The binder covers a surface of the target, a thioredoxin family protein from a Candidatus Bathyarchaeota archaeon, that is built mostly from loops. These present methionines, valines, prolines and an isoleucine, with acidic side chains on a neighbouring strand and helix.

The target sequence is: MSVVVECLGMVPPCKRCKKLEENATRAAEKLKAEGISVEIIKRDVMSEEVTEKYGILMSPAVVVNGVVKYNGKLPDHRVIERIIREAL

The starting design, a helical minibinder of 93 residues, is: GIFKKMDKAIDFMMKLLEKNRDLFSDEERSAQERRIRFIMRFAKKYKSEGASKKKIESLFEFIMQLKENLIDEVAKKKAKKAKKKKKKKKKNQ

The two are predicted to dock like this:
Amino acid sequence: MSVVVECLGMVPPCKRCKKLEENATRAAEKLKAEGISVEIIKRDVMSEEVTEKYGILMSPAVVVNGVVKYNGKLPDHRVIERIIREAL
Amino acid sequence: GIFKKMDKAIDFMMKLLEKNRDLFSDEERSAQERRIRFIMRFAKKYKSEGASKKKIESLFEFIMQLKENLIDEVAKKKAKKAKKKKKKKKKNQ
């Protein structure tokens, strides 16, 4: 069972964008150690792929298995861990 | 209307970036110009196609985010420049 987490942010990344990436990586590492398949994908919030699929979102944003969970907010690693577990 | 507010914010950002060109590297200016071009493109697109209220509000919120980020970045760079100026003046005394 696998979960895909898209971390949407600015390119080049702002401070909040970098922190989201750190938080998501920390959550993913913990879950991977438990045998849960987690993929972290970093995407430009202004890219055609993102704008076509999700529209204009505030940065940073978090998408889990194609569902926008956070728009313009910065969840900590425990919140990200929880939303990944909820997507299983 | 909301598109006039968008245009006003975009114009503000362009003027702010031009006034403070010397605070930004070539790469940083290019990144800000890309952001301005992006919001200009979507503002024109949404206006011409009669986009939904939700799309228009999302674009407006994104424009305001970019505007505030640029204001904060300029303020931070000015403070850094002023700090260097104070150190130089103190050395010369």

Nothing here is measured at the bench: the structures and all changes in binding are a model's predictions.

At the start, the binder meets the target with its second and third helices. On helix 2, R34 and R41 form salt bridges with target D44 and E48, while R35, F38, F42 and Y46 lie along target M46, T51 and I56. Helix 3 contributes S58, E61, F62, Q65 and L66. Each candidate is made from the best design so far, called the baseline, and compared with it. Edits always refer to binder residues.

The first candidate is E61->R/F62->Y, both on helix 3. E61 rests against target M58, and F62 sits among target M10, V45, M46 and I56. The candidate is predicted to bind far worse, and the model cannot place it reliably. A tyrosine hydroxyl may be costly to bury in such nonpolar surroundings, although this pair alone cannot separate that effect from the charge reversal.

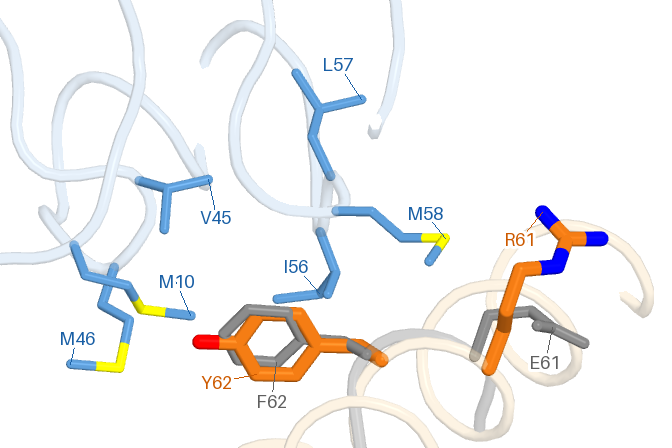
E61->R/F62->Y laid onto the baseline pose, with old side chains in gray, new ones in orange and target M10, V45, M46, I56, L57 and M58 in blue. Only one of the repeated predictions is pictured each time, with dashes for its possible hydrogen bonds; the description keeps to bonds found in a majority of the models.

S58->D/L66->Y replaces a serine that touches target I56 and a leucine that touches target M10. By the score it is far inferior. D58 only grazes target M58, while Y66 stays on target M10. Helix 2 gains some contacts but loses others, including the bridge from R41 to target E48. A charge beside isoleucine or a bulky ring beside methionine could each disturb the fit.

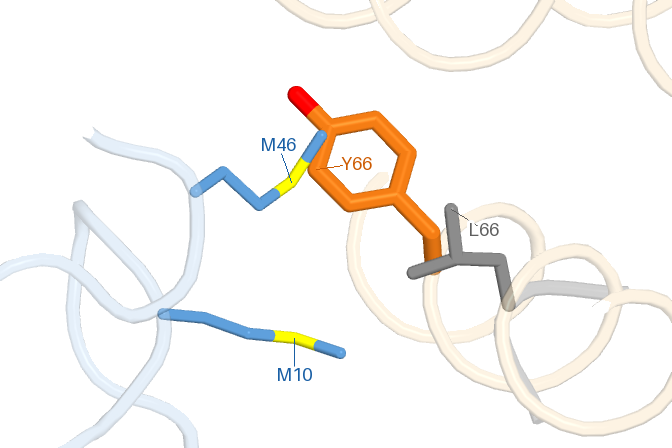
L66->Y beside target M10 and M46.

In S58->L/Q65->T, the same serine changes along with a glutamine that lies against target M58 and S59 and hydrogen bonds to the latter's backbone. Predicted binding is much worse, and no dependable pose emerges. Threonine is probably too short to reach the backbone as glutamine does, though the leucine's part is not isolated.

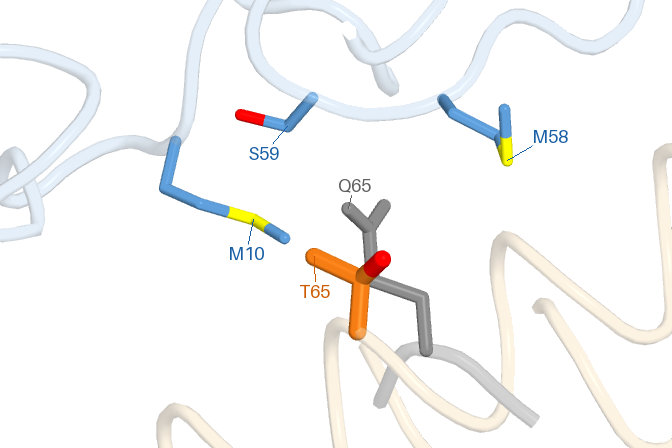
Q65->T with target M10, M58 and S59.

M14->E/E61->R combines an edit on helix 1, where M14 has no lasting contact with the target, with replacement of the glutamate on target M58. This candidate is predicted to bind better, and both edits enter the baseline. E14 makes no steady contact either, and R61 merely brushes target M58, so the contacts do not explain the gain. Since R61 is acceptable here, Y62 becomes the likelier cause of the first candidate's decline.

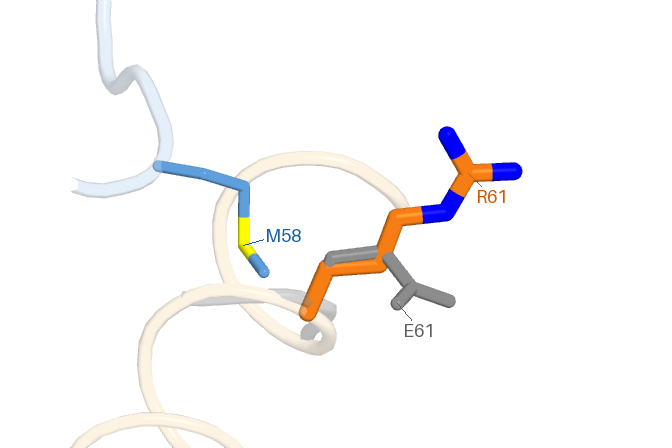
E61->R next to target M58.

Next comes A31->L/L66->F. A31, on helix 2, lies just within reach of target P12, and L66 contacts target M10. The pair is far inferior by the score, and its placement on the target is uncertain. Both candidates with an aromatic ring at binder position 66 have now fared badly, which suggests limited room there, although each carries another edit.

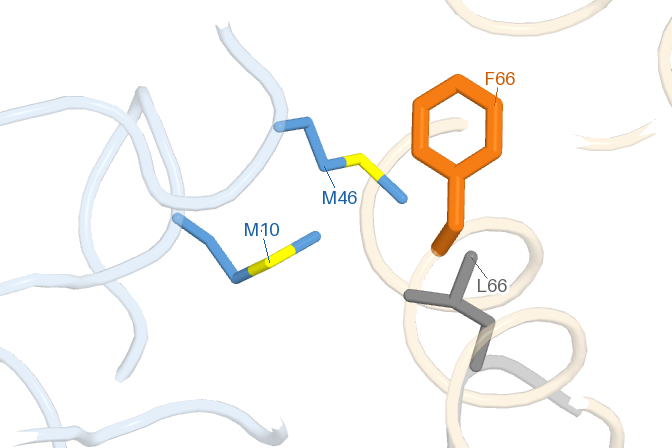
L66->F near target M10 and M46.

F42->M/Q65->V alters the helix 2 phenylalanine covering target T51 and I56, together with the glutamine bonded to the backbone of target S59. The model predicts worse binding. M42 retains only target I56, and V65 only target M58. Binder F62 and L66 both leave target M10, and a new salt bridge from binder K45 to target E52 does not compensate. Valine's side chain cannot hydrogen bond, which plausibly accounts for part of the loss.

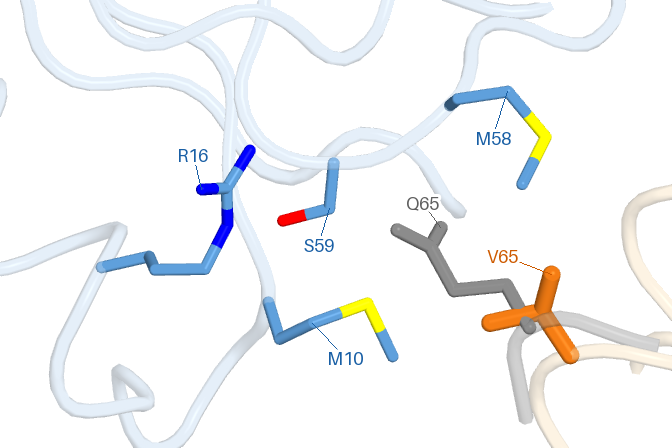
Q65->V among target M10, R16, M58 and S59.

F42->L/S58->L places leucines where F42 contacts target T51 and I56 and where S58 now only skims target I56. The result is superior by the score and becomes the baseline. L42 has no stable contact, whereas L58 settles against target I56, and the pose shifts. Binder R35 gains a salt bridge with target D44, F38 moves from target M46 and I56 toward S47 and E48, and binder F62 leaves target M10.

A larger nonpolar partner for target I56 may favor this arrangement, as may the removal of the ring at position 42, and the two cannot be separated. The result also points to T65 as the likelier liability in S58->L/Q65->T.

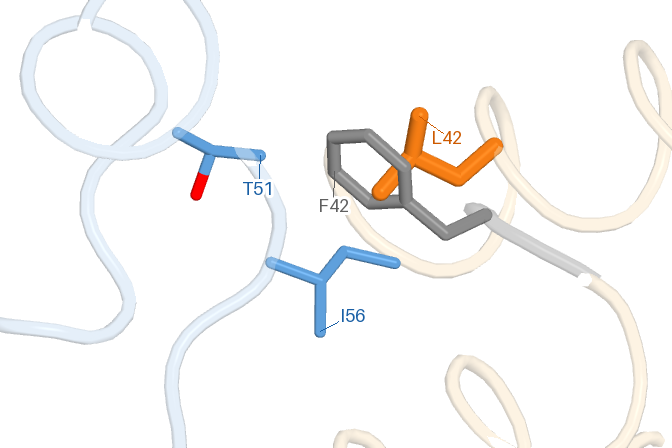
F42->L with target T51 and I56.

In this baseline, R35 bridges to target D44 and lies along target M46, while L59 on helix 3 contacts target I56. The candidate R35->I/L59->A is predicted to bind far worse. It adopts a different pose, with I35 on target M10 and M46 and A59 scarcely reaching target M58. Removing a charge pair and a nonpolar support together probably leaves too little to hold the earlier orientation.

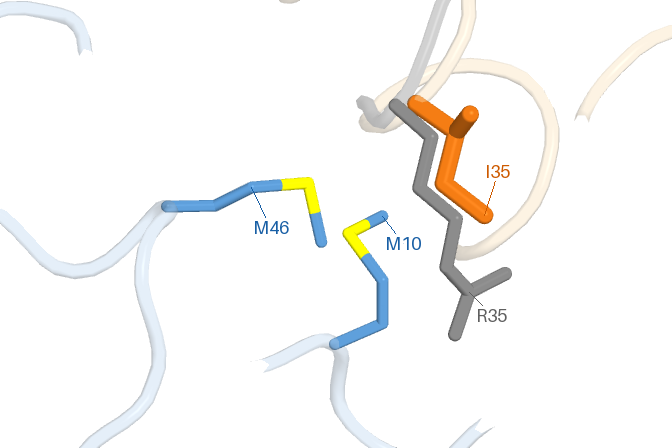
R35->I near target M10 and M46, with the baseline binder laid onto the new pose.

A31->L/N69->H changes an alanine now without steady target contact and a helix 3 asparagine that touches target M10 and hydrogen bonds to the backbone of target P12. Predicted binding is essentially unchanged, so the baseline stands. L31 reaches target V11, and H69 contacts target M10 and P12 while bonding to the backbones of V11 and P12. Histidine seems able to take over the polar role of asparagine, but the added contacts bring no evident benefit.

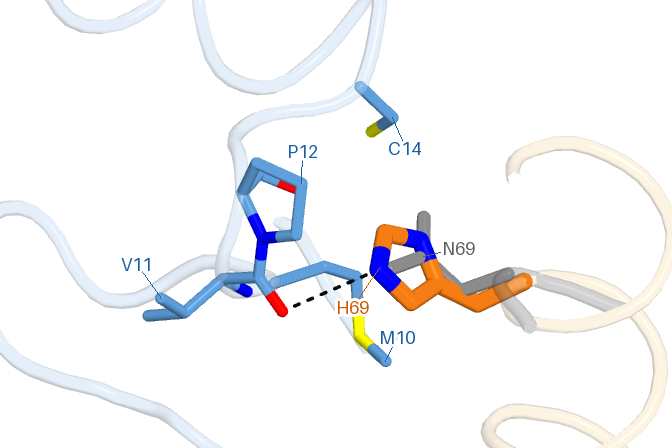
N69->H beside target M10, V11, P12 and C14.

R41->K/L59->F exchanges the arginine paired with target E48 and the leucine on target I56. The score places it far below the baseline. K41 keeps the salt bridge and F59 still meets target I56, so these contacts say little about the cause. Elsewhere, N69 loses its bond to the backbone of target P12 as R35 gains one to that of target V11. A shorter cation or a larger ring may be nudging the helices out of position.

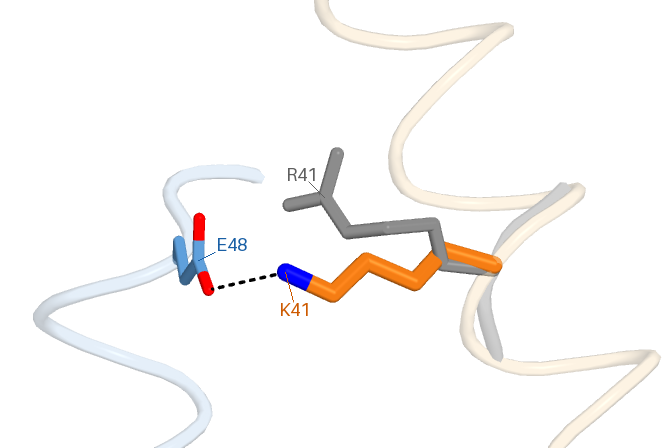
R41->K opposite target E48.

F38->L/R61->E replaces the ring lying across target S47, E48 and T51 and returns the arginine on target M58 to glutamate. This candidate is predicted to bind much worse. L38 makes only glancing contact with the ring's former partners and target M46, and E61 has no steady partner. Again N69 loses its backbone bond and R35 gains one. Leucine may be too small to span this patch, and glutamate may suit a partly acidic surface poorly.

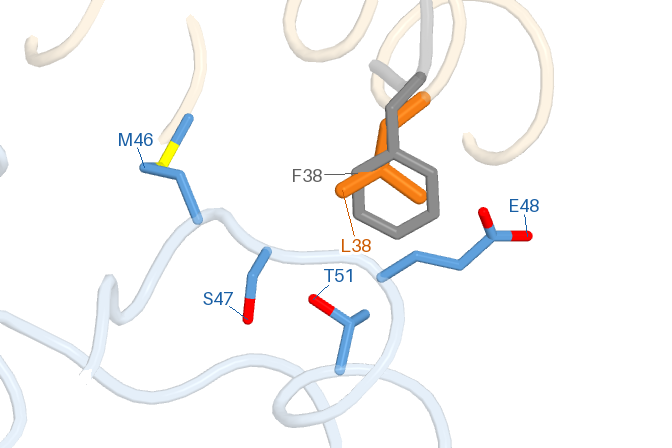
F38->L against target M46, S47, E48 and T51.

R35->E/L59->Y revisits the arginine on target D44 and M46 and the leucine on target I56. It proves far inferior by the score, with no trustworthy pose. Glutamate would be expected to repel target D44, and tyrosine may crowd position 59. Every replacement of L59, smaller or larger, has accompanied a large decline, though never as a lone edit.

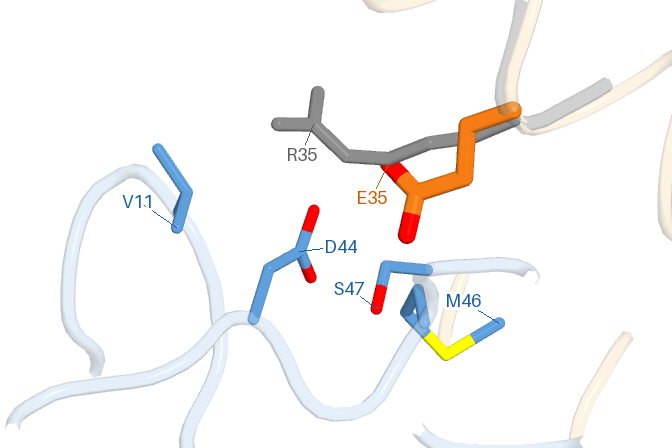
R35->E laid onto the baseline pose, with target V11, D44, M46 and S47.

With R41->K/N69->V, the edits fall on the partner of target E48 and on the asparagine engaging target M10 and P12. Much worse binding is predicted. K41 again preserves the salt bridge, while V69 touches target M10 without a backbone bond, and binder Q65 loses contact with target M46. The missing hydrogen bond is a reasonable explanation, but K41 now appears in two large declines and may contribute.

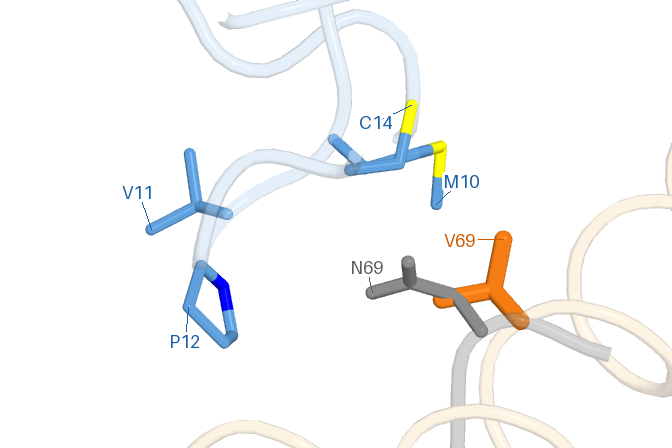
N69->V with target M10, V11, P12 and C14.

A43->V/K90->H involves residues on helices 2 and 3, neither in regular contact with the target. The candidate is comparable to the baseline by the score and is not carried forward. V43 and H90 also stay out of the interface, which probably explains the indifference.

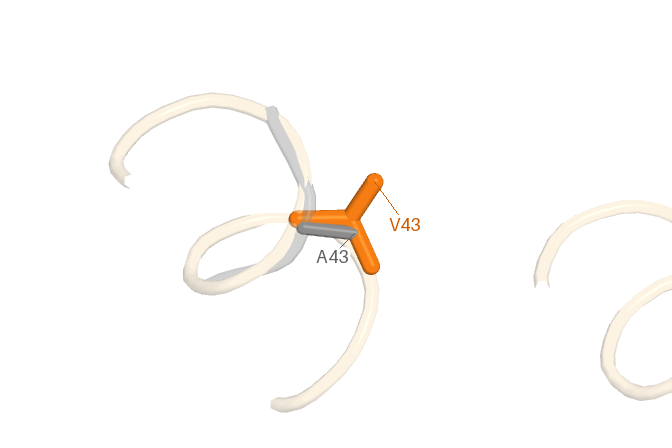
A43->V, with no target residue near enough to draw.

Q65->M/E73->I acts on helix 3. Q65 now nestles among target M10, M46, M58 and S59 and hydrogen bonds to the backbones of target L57 and S59, while E73 rests on target P12. The candidate is predicted to bind worse. Both new side chains keep the packing partners, but M65 lacks the hydrogen bonds, and N69 loses its bond to target P12. As with threonine and valine at position 65, the likely lesson is that packing does not replace glutamine's amide.

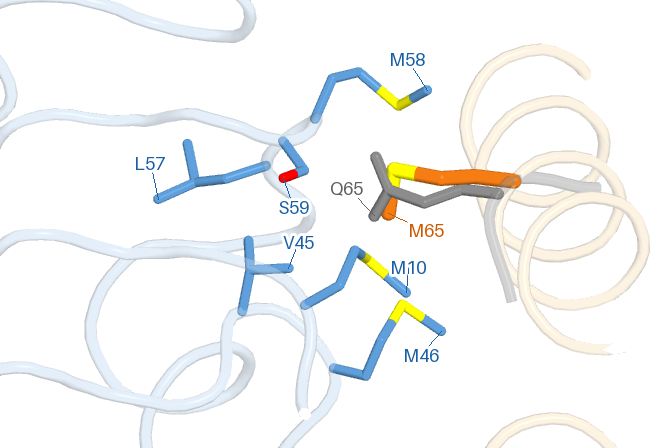
Q65->M among target M10, V45, M46, L57, M58 and S59.

R35->K/I39->L edits helix 2, where R35 engages target D44 and M46 and I39 lightly touches that methionine. Predicted binding stays about level, and neither edit is kept. K35 preserves both interactions and, like binder Q32, gains a hydrogen bond to the backbone of target V11. L39 sits more fully on target M46. Set beside the isoleucine and glutamate candidates, this suggests that position 35 needs a long, positive side chain, though not necessarily arginine.

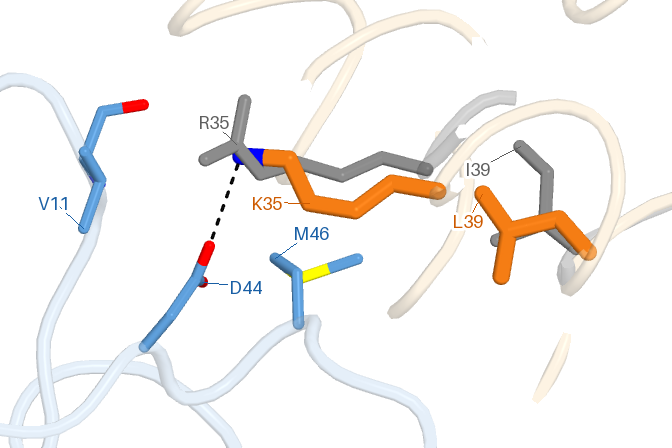
R35->K/I39->L near target V11, D44 and M46.

F38->H/N69->I changes the ring over target S47, E48 and T51 and the asparagine at target M10 and P12. By the score the candidate is far inferior, and the model finds no convincing placement for it. Histidine offers a smaller, more polar ring, and isoleucine's side chain cannot bond to the backbone, so either edit could be responsible.

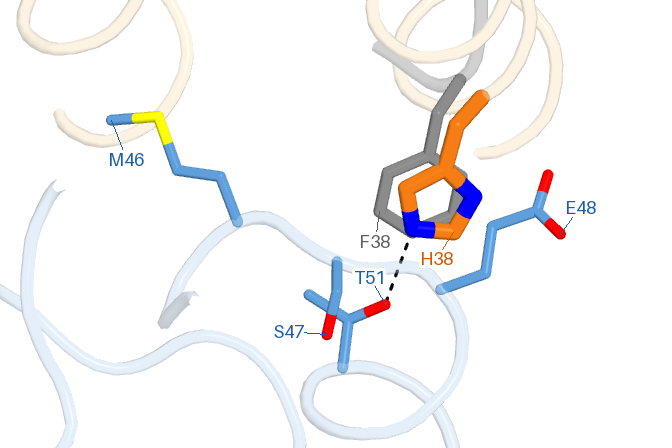
F38->H beside target M46, S47, E48 and T51.

The best design overall carries M14->E/F42->L/S58->L/E61->R. It is predicted to bind far better than the starting design, and its interface is modelled with confidence.

Its sequence is: GIFKKMDKAIDFMEKLLEKNRDLFSDEERSAQERRIRFIMRLAKKYKSEGASKKKIELLFRFIMQLKENLIDEVAKKKAKKAKKKKKKKKKNQ

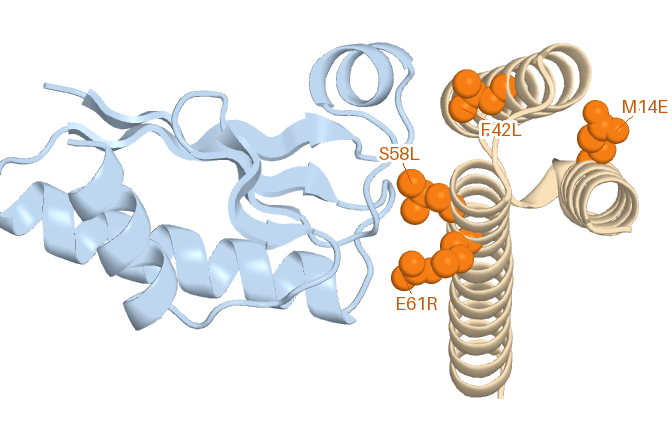
The whole final complex, with the target in pale blue, the binder in pale orange and side chains that differ from the start as orange spheres.

The predictions favor a binder that covers the target's exposed nonpolar residues with closely fitted side chains. Binder Y46, L58, L59 and F62 gather around target I56, with F62 and L66 on target M46. Helix 2 appears to need phenylalanine at 38 across target S47, E48 and T51, arginine or lysine at 35 for target D44, and preferably arginine at 41 for target E48. On helix 3, R61 and E73 rest on target M58 and P12, and polar side chains reach the backbone of the target's loops: glutamine at 65, and asparagine or possibly histidine at 69.

Because the edits come in pairs, each preference remains an inference. With that limit, the predictions argue against aromatic rings at binder positions 59 and 66, alanine at 59, tyrosine at 62, smaller side chains at 38, acidic residues at 35 and 58, and any replacement at 65 or 69 that gives up hydrogen bonding to the target's backbone.